Biochemist: The target is the C-terminal region of a Chryseobacterium TonB protein: MKNFIIFLGIFLNITTFGQQKEVKNENPKSISEVPNLAELRTKMKLDDVVTQADTAPEFPGGMEAFYRTFGEKMDVIEEKSRKINVRVYFIVEKNGFVRYVTALGENKKHLQAAETAIRRMFVRWKPAMINNEPVRFLYTFPLALKKY

The starting antibody Fv, numbered sequentially along each chain, is: VH: DVQLQESGPSLVKPSQTLSLTCSVTGDSSYILGWSWIRKFPGNRLEYMGYVFITGSTTYNPSLKSRISITRDTSKNQYYLDLNSVTTEDTATYYCANSNFYYWGQGTLVTVSA VL: DIVLTQSPATLSVTPGNSVSLSCRASQSVNISLHWYQQKSHESPRLLIKFVSDSVSGIPSRFSGSGSGTDFTLSINSVETEDFGMYFCQQTQSRPHTFGGGTKLEIK

Modelled complex:
């Protein structure tokens, strides 16, 4: 019998919650702690981008709704390898639109499916705020499905 | 490859809870969630709700007070509970994966005294 | 809720001819519009996803087009196995909704 343990960064802490401006998140503490930063800089503009803010960016319905929507938009991956192991990155711009959607990992079809899922949402976020001013915010999460 | 099978009662009395099981066979390791859909007499389809791989759920607001979707990942089974049924809940019930690529065979449930 | 209106309700066609089925949304669903076939006594089958994206195992005679609020499923050279019900579905807004269907029948 195959056992699957699913690791989704923010999902493992779904019992942890708080008010919007004090929302606990597992986003990197600073830009320098972003996984794969050197490669990421070749794919997106990170000028004046933060990974923490007074108010985190908000998807309509909250971040649980974001992850459920991601699951609905992601294509079925018919690769012989069933191990999904990617990290997704995107910037929530000051106007609430998502830009620079990037997935990194080993399997190109998994990367394309994950990036496409984000681009299929067509949703304007509430932007992140610092001192009541909108800021550019880099969000990242892992998508890893393991077999045992 | 992936196969889904609905099971449960075909007849339920009004005011009772309708409970159905979706059993999943084959390699579903790449499936991120599961949905329930029903088809009423007269060919109207209704999305009922969805459970993500973490157990997080989204329900059709028209059913929110009555519906519960749960799972047992060790059995690869997904459950629908619909409380306080009436004859208007008579329909064919389907389970499907999150992007509706795989569907079960459907099971007709009649609500009648 | 977003209402999807399909027309015509019934479409009679001789095998070999081509047809187009319409789905109109009450508000924009961007590209989150999908098409399903359901034959008698069968489960729905996904034909086209996200307006025009192909689905593995679906014959190439099925294609989709449109954007925003107006969408079309085209069947080039209808075959006898194509007769049945066709539904559109939007997944842009919750709850996800289906159209009322178009019955494709032999003329």

All structures and outcomes here are computed predictions rather than measurements.

The first candidate is heavy S29→P in CDR-H1, where serine only grazes target R82, L145 and K147. How does it bind compared with the starting baseline?

Structural biologist: More tightly, by prediction, so it becomes the baseline. Proline takes over from heavy Y30 against target V76, while heavy S28 and Y30 gain hydrogen bonds to the target. It may stiffen the loop in a useful shape.

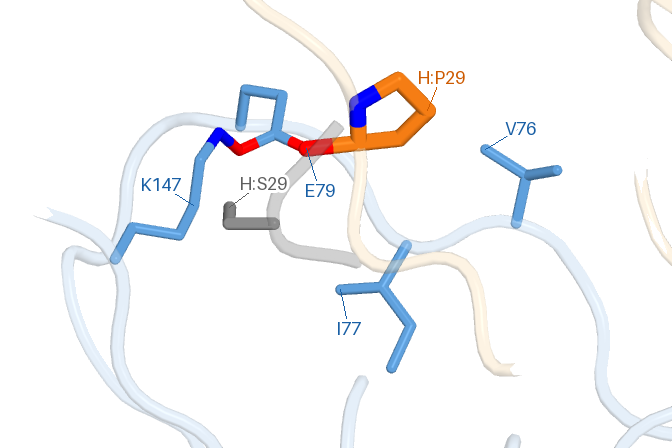
Heavy S29→P, with the old binder overlaid on the new pose, shows the old side chain in gray, the new in orange and target V76, I77, E79 and K147 in blue. Throughout, dashed lines are the polar contacts of just the one model drawn; only those that persist from model to model count as bonds in the text.

Biochemist: Heavy N99 in CDR-H3 hydrogen-bonds to the backbone of target M74. Would N99→D make a stronger or weaker candidate?

Structural biologist: Far weaker, the prediction suggests. Aspartate bonds to the backbone of target V76 instead, but sits near target D75, which probably repels it. Light-chain contacts with target K73 and M121 also disappear.

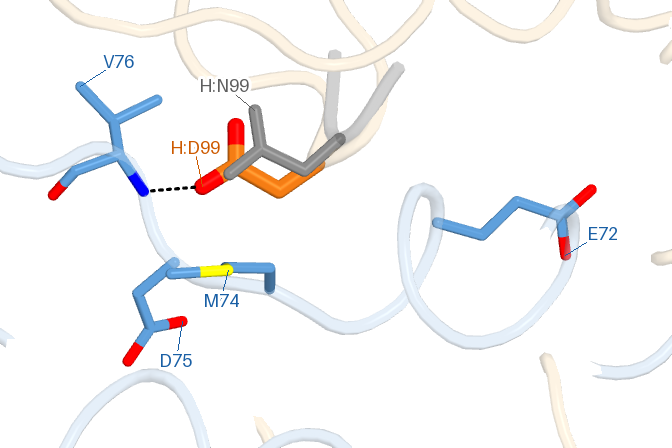
Heavy N99→D is shown with target M74, D75 and V76.

Biochemist: Light S32 in CDR-L1 hydrogen-bonds to target K73. Is S32→I a help, a hindrance or neither?

Structural biologist: A large predicted hindrance. No reliable bound arrangement emerges, so I can only suggest that a branched, nonpolar side chain fits this polar spot badly.

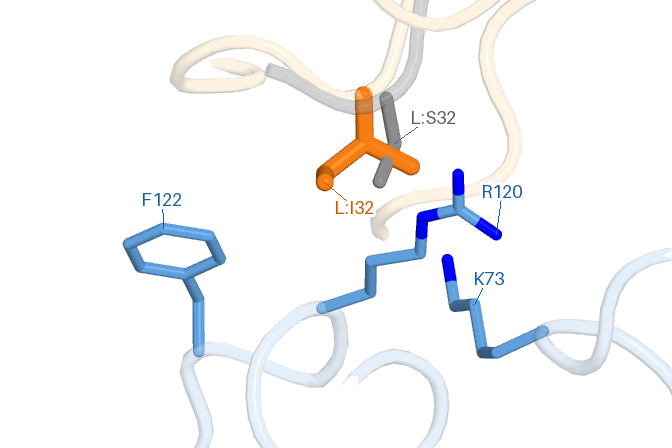
Light S32→I is overlaid on the earlier pose beside target K73, R120 and F122.

Biochemist: Heavy S28 in CDR-H1 bonds to target K147 through its own backbone. Tell me plainly whether S28→G helps or harms.

Structural biologist: Neither, as modelled, so serine stays. Glycine keeps that hydrogen bond, which presumably needs no side chain.

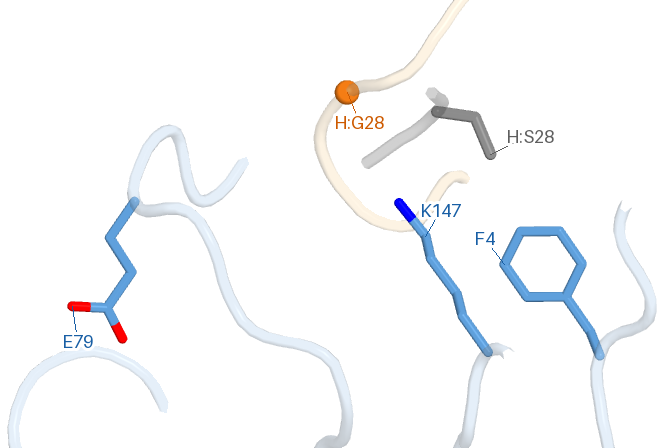
Heavy S28→G is shown with target F4, E79 and K147.

Biochemist: Light F50 in CDR-L2 rests against target K73 and R120. If F50→E were the only mutation, would binding stay the same?

Structural biologist: No, it is expected to decrease. Glutamate forms salt bridges with both, but light T91 and Q92 each lose a hydrogen bond. Charge pairing apparently cannot replace the ring's support of those long side chains.

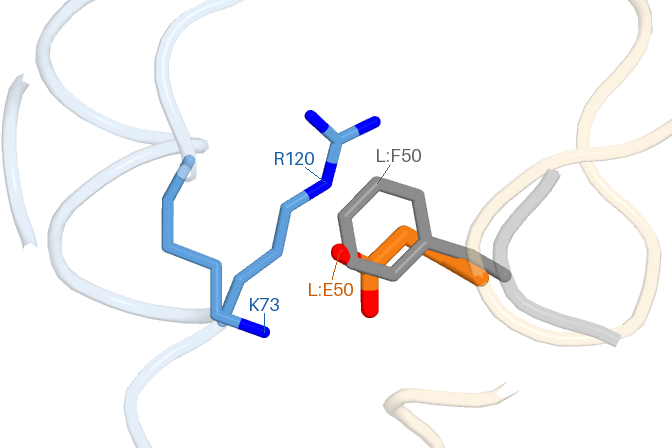
Light F50→E is shown with target K73 and R120.

Biochemist: Heavy Y30 in CDR-H1 bonds to the target backbone at S81, R82 and K83, and lies against target K83, I84, L145 and K147. How does Y30→F compare with the baseline?

Structural biologist: It is predicted to bind more tightly and is carried forward. The hydrogen bonds go, but the ring keeps its packing and adds target F4, R82 and K146. Without the hydroxyl, it may settle more snugly.

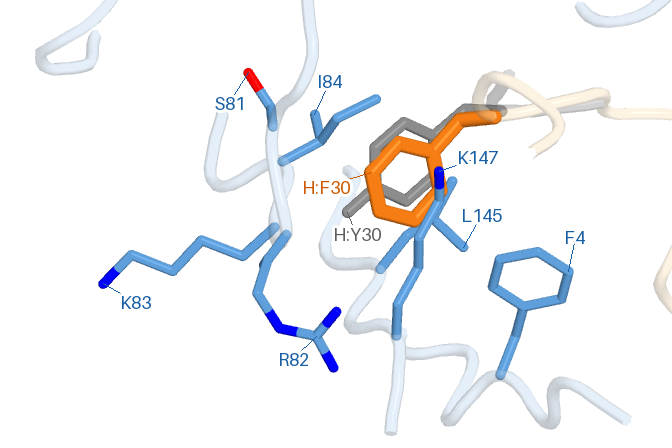
Heavy Y30→F is shown with target F4, R82, K83, I84, L145 and K147.

Biochemist: Heavy Y50 in CDR-H2 leans on target R68 and E72 and bonds to the R68 backbone. Would Y50→K be stronger or weaker?

Structural biologist: Weaker, by prediction. Lysine makes a salt bridge with target E72 but gives up the backbone bond, and heavy L32 and F52 lose some contacts. The ring probably helps seat this patch.

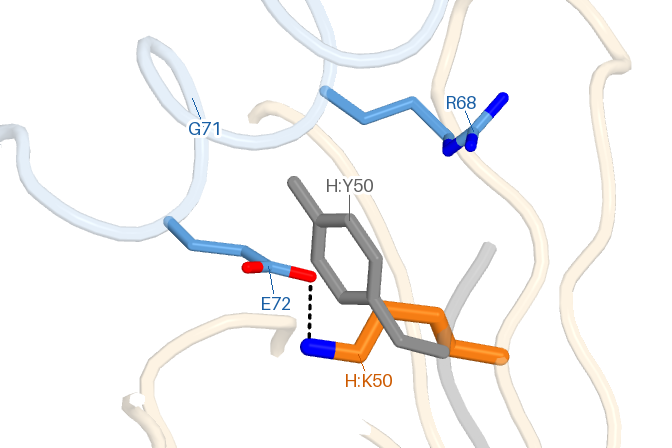
Heavy Y50→K is shown with target R68, G71 and E72.

Biochemist: Heavy T58 in CDR-H2 hydrogen-bonds to target R68. What is your verdict on T58→N?

Structural biologist: A major hindrance to modelled binding. Asparagine scarcely meets target R68. Although polar, it likely holds its bonding groups in an unsuitable position.

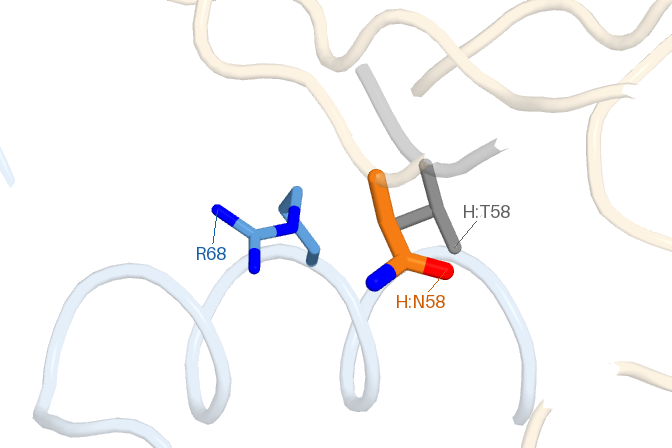
Heavy T58→N is shown with target R68.

Biochemist: Heavy F52 in CDR-H2 nestles against target L8, Y67, R68 and G71. Does F52→Y help or harm?

Structural biologist: It greatly harms predicted binding. The complex is too uncertain to read contacts from, though the added hydroxyl might lack room or a bonding partner.

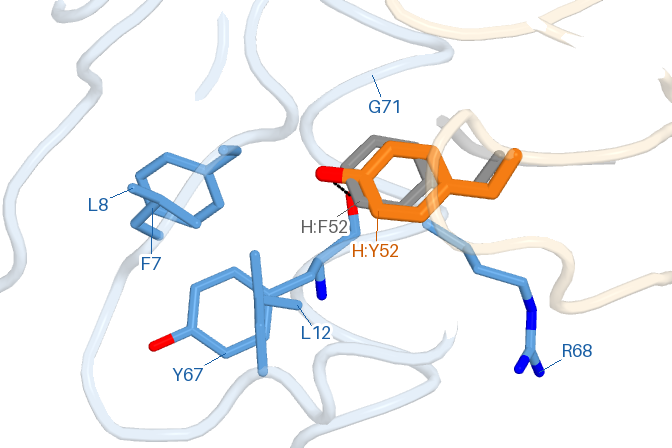
Heavy F52→Y is shown with target L8, Y67, R68 and G71.

Biochemist: Neighbouring heavy I53 just brushes target I6 and L145. With I53→L alone, would binding stay the same?

Structural biologist: Yes, about the same in the prediction, so isoleucine stays. Leucine only skims target Q20 and L145, suggesting that neither residue contributes much.

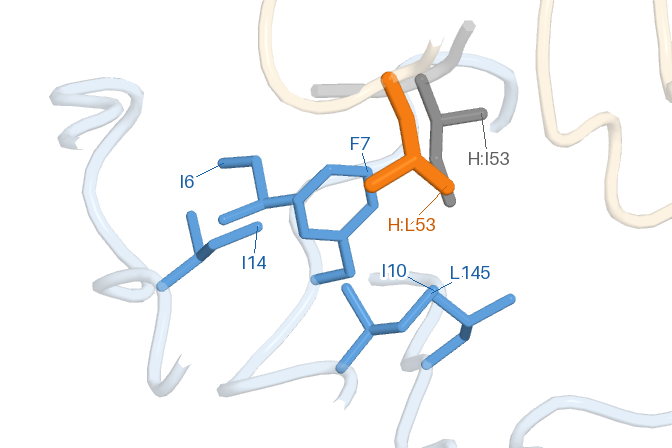
Heavy I53→L is shown with target I6, F7, I10 and L145.

Biochemist: Light S32→G removes the side chain that bonds to target K73. How does this candidate bind?

Structural biologist: Much like the baseline, as computed, and it is not kept. Glycine makes no consistent target contact, so serine's bond seems dispensable.

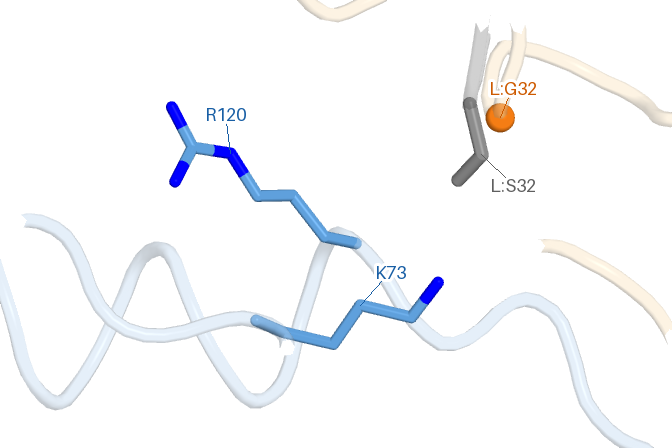
Light S32→G is shown with target K73 and R120.

Biochemist: Heavy S56 in CDR-H2 touches and hydrogen-bonds to target R68. Would S56→Y be stronger or weaker?

Structural biologist: Much weaker, according to the prediction. Tyrosine lies against target E64 and R68 but loses the hydrogen bond. A small hydroxyl-bearing residue probably suits that arginine better.

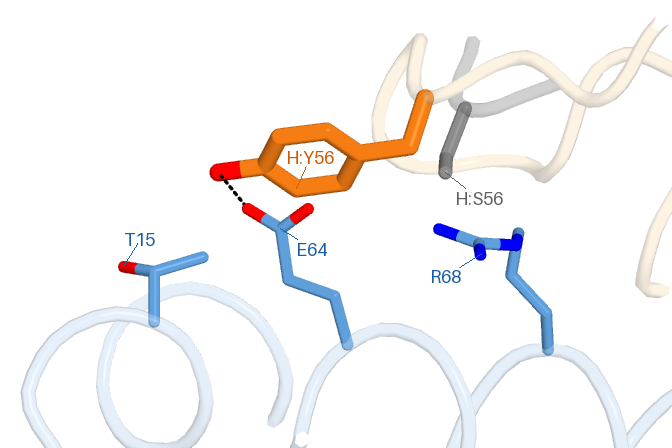
Heavy S56→Y is shown with target T15, E64 and R68.

Biochemist: Heavy L32 in CDR-H1 fits against target F70, G71 and M74. Is L32→I a help, a hindrance or neither?

Structural biologist: A large hindrance, as modelled. Isoleucine retains only target G71. Branching nearer the backbone likely keeps it from reaching the two hydrophobic side chains.

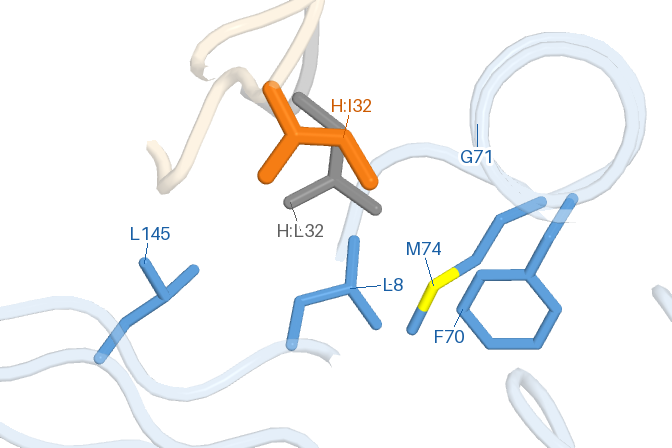
Heavy L32→I is shown with target F70, G71 and M74.

Biochemist: Heavy S98 in CDR-H3 bonds to the backbone of target G71. Plainly, does S98→D help or harm?

Structural biologist: It harms predicted binding severely, leaving no dependable pose. Perhaps this is because aspartate cannot donate a hydrogen bond and brings negative charge near target E72.

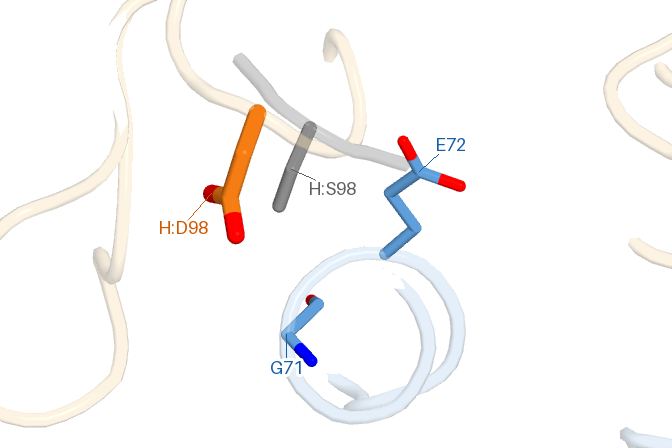
Heavy S98→D is shown with target G71 and E72.

Biochemist: Light S32→N swaps the hydroxyl that bonds to target K73 for an amide. Would binding stay the same?

Structural biologist: No, it is predicted to increase, making this the baseline. Asparagine keeps the bond to target K73 and adds one to the backbone of target R120. Its amide seems to bridge both, which neither glycine nor isoleucine can do.

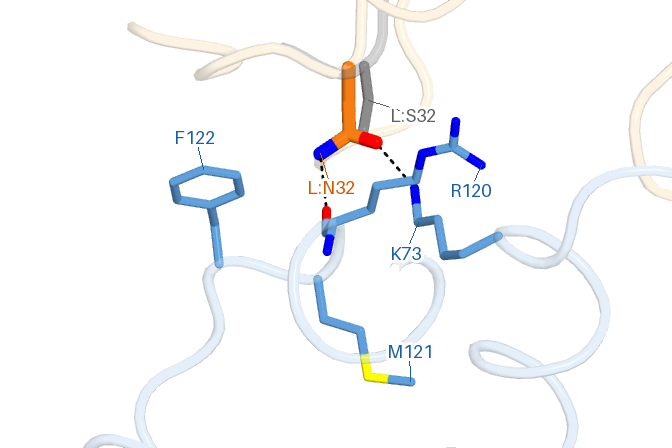
Light S32→N is shown with target K73, R120, M121 and F122.

Biochemist: Which design is best overall?

Structural biologist: The one combining heavy S29→P, heavy Y30→F and light S32→N, predicted to bind far better than the start: VH: DVQLQESGPSLVKPSQTLSLTCSVTGDSPFILGWSWIRKFPGNRLEYMGYVFITGSTTYNPSLKSRISITRDTSKNQYYLDLNSVTTEDTATYYCANSNFYYWGQGTLVTVSA VL: DIVLTQSPATLSVTPGNSVSLSCRASQSVNINLHWYQQKSHESPRLLIKFVSDSVSGIPSRFSGSGSGTDFTLSINSVETEDFGMYFCQQTQSRPHTFGGGTKLEIK

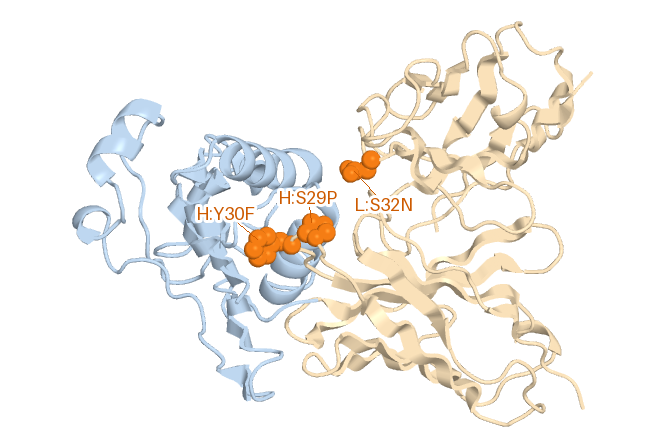
The final complex shows the target in pale blue, the binder in pale orange and the mutated side chains as orange spheres.

Biochemist: What does this target want from a binder?

Structural biologist: The predictions favor a close fit along the target helix around R68 and G71: tyrosine at heavy 50, phenylalanine at heavy 52, leucine at heavy 32, and small hydroxyl-bearing residues at heavy 56, 58 and 98. Just beyond it, they favor neutral asparagine at heavy 99, proline at heavy 29 against target V76, and phenylalanine at heavy 30 against the target strands. Target K73 and R120 are best served by a ring at light 50 and an amide at light 32.

They disfavor acids at heavy 98 and 99, trading the rings at heavy or light 50 for salt bridges, and bulky replacements such as isoleucine at light 32 or tyrosine at heavy 56. Even conservative mutations at heavy 32, 52 and 58 carry large predicted costs.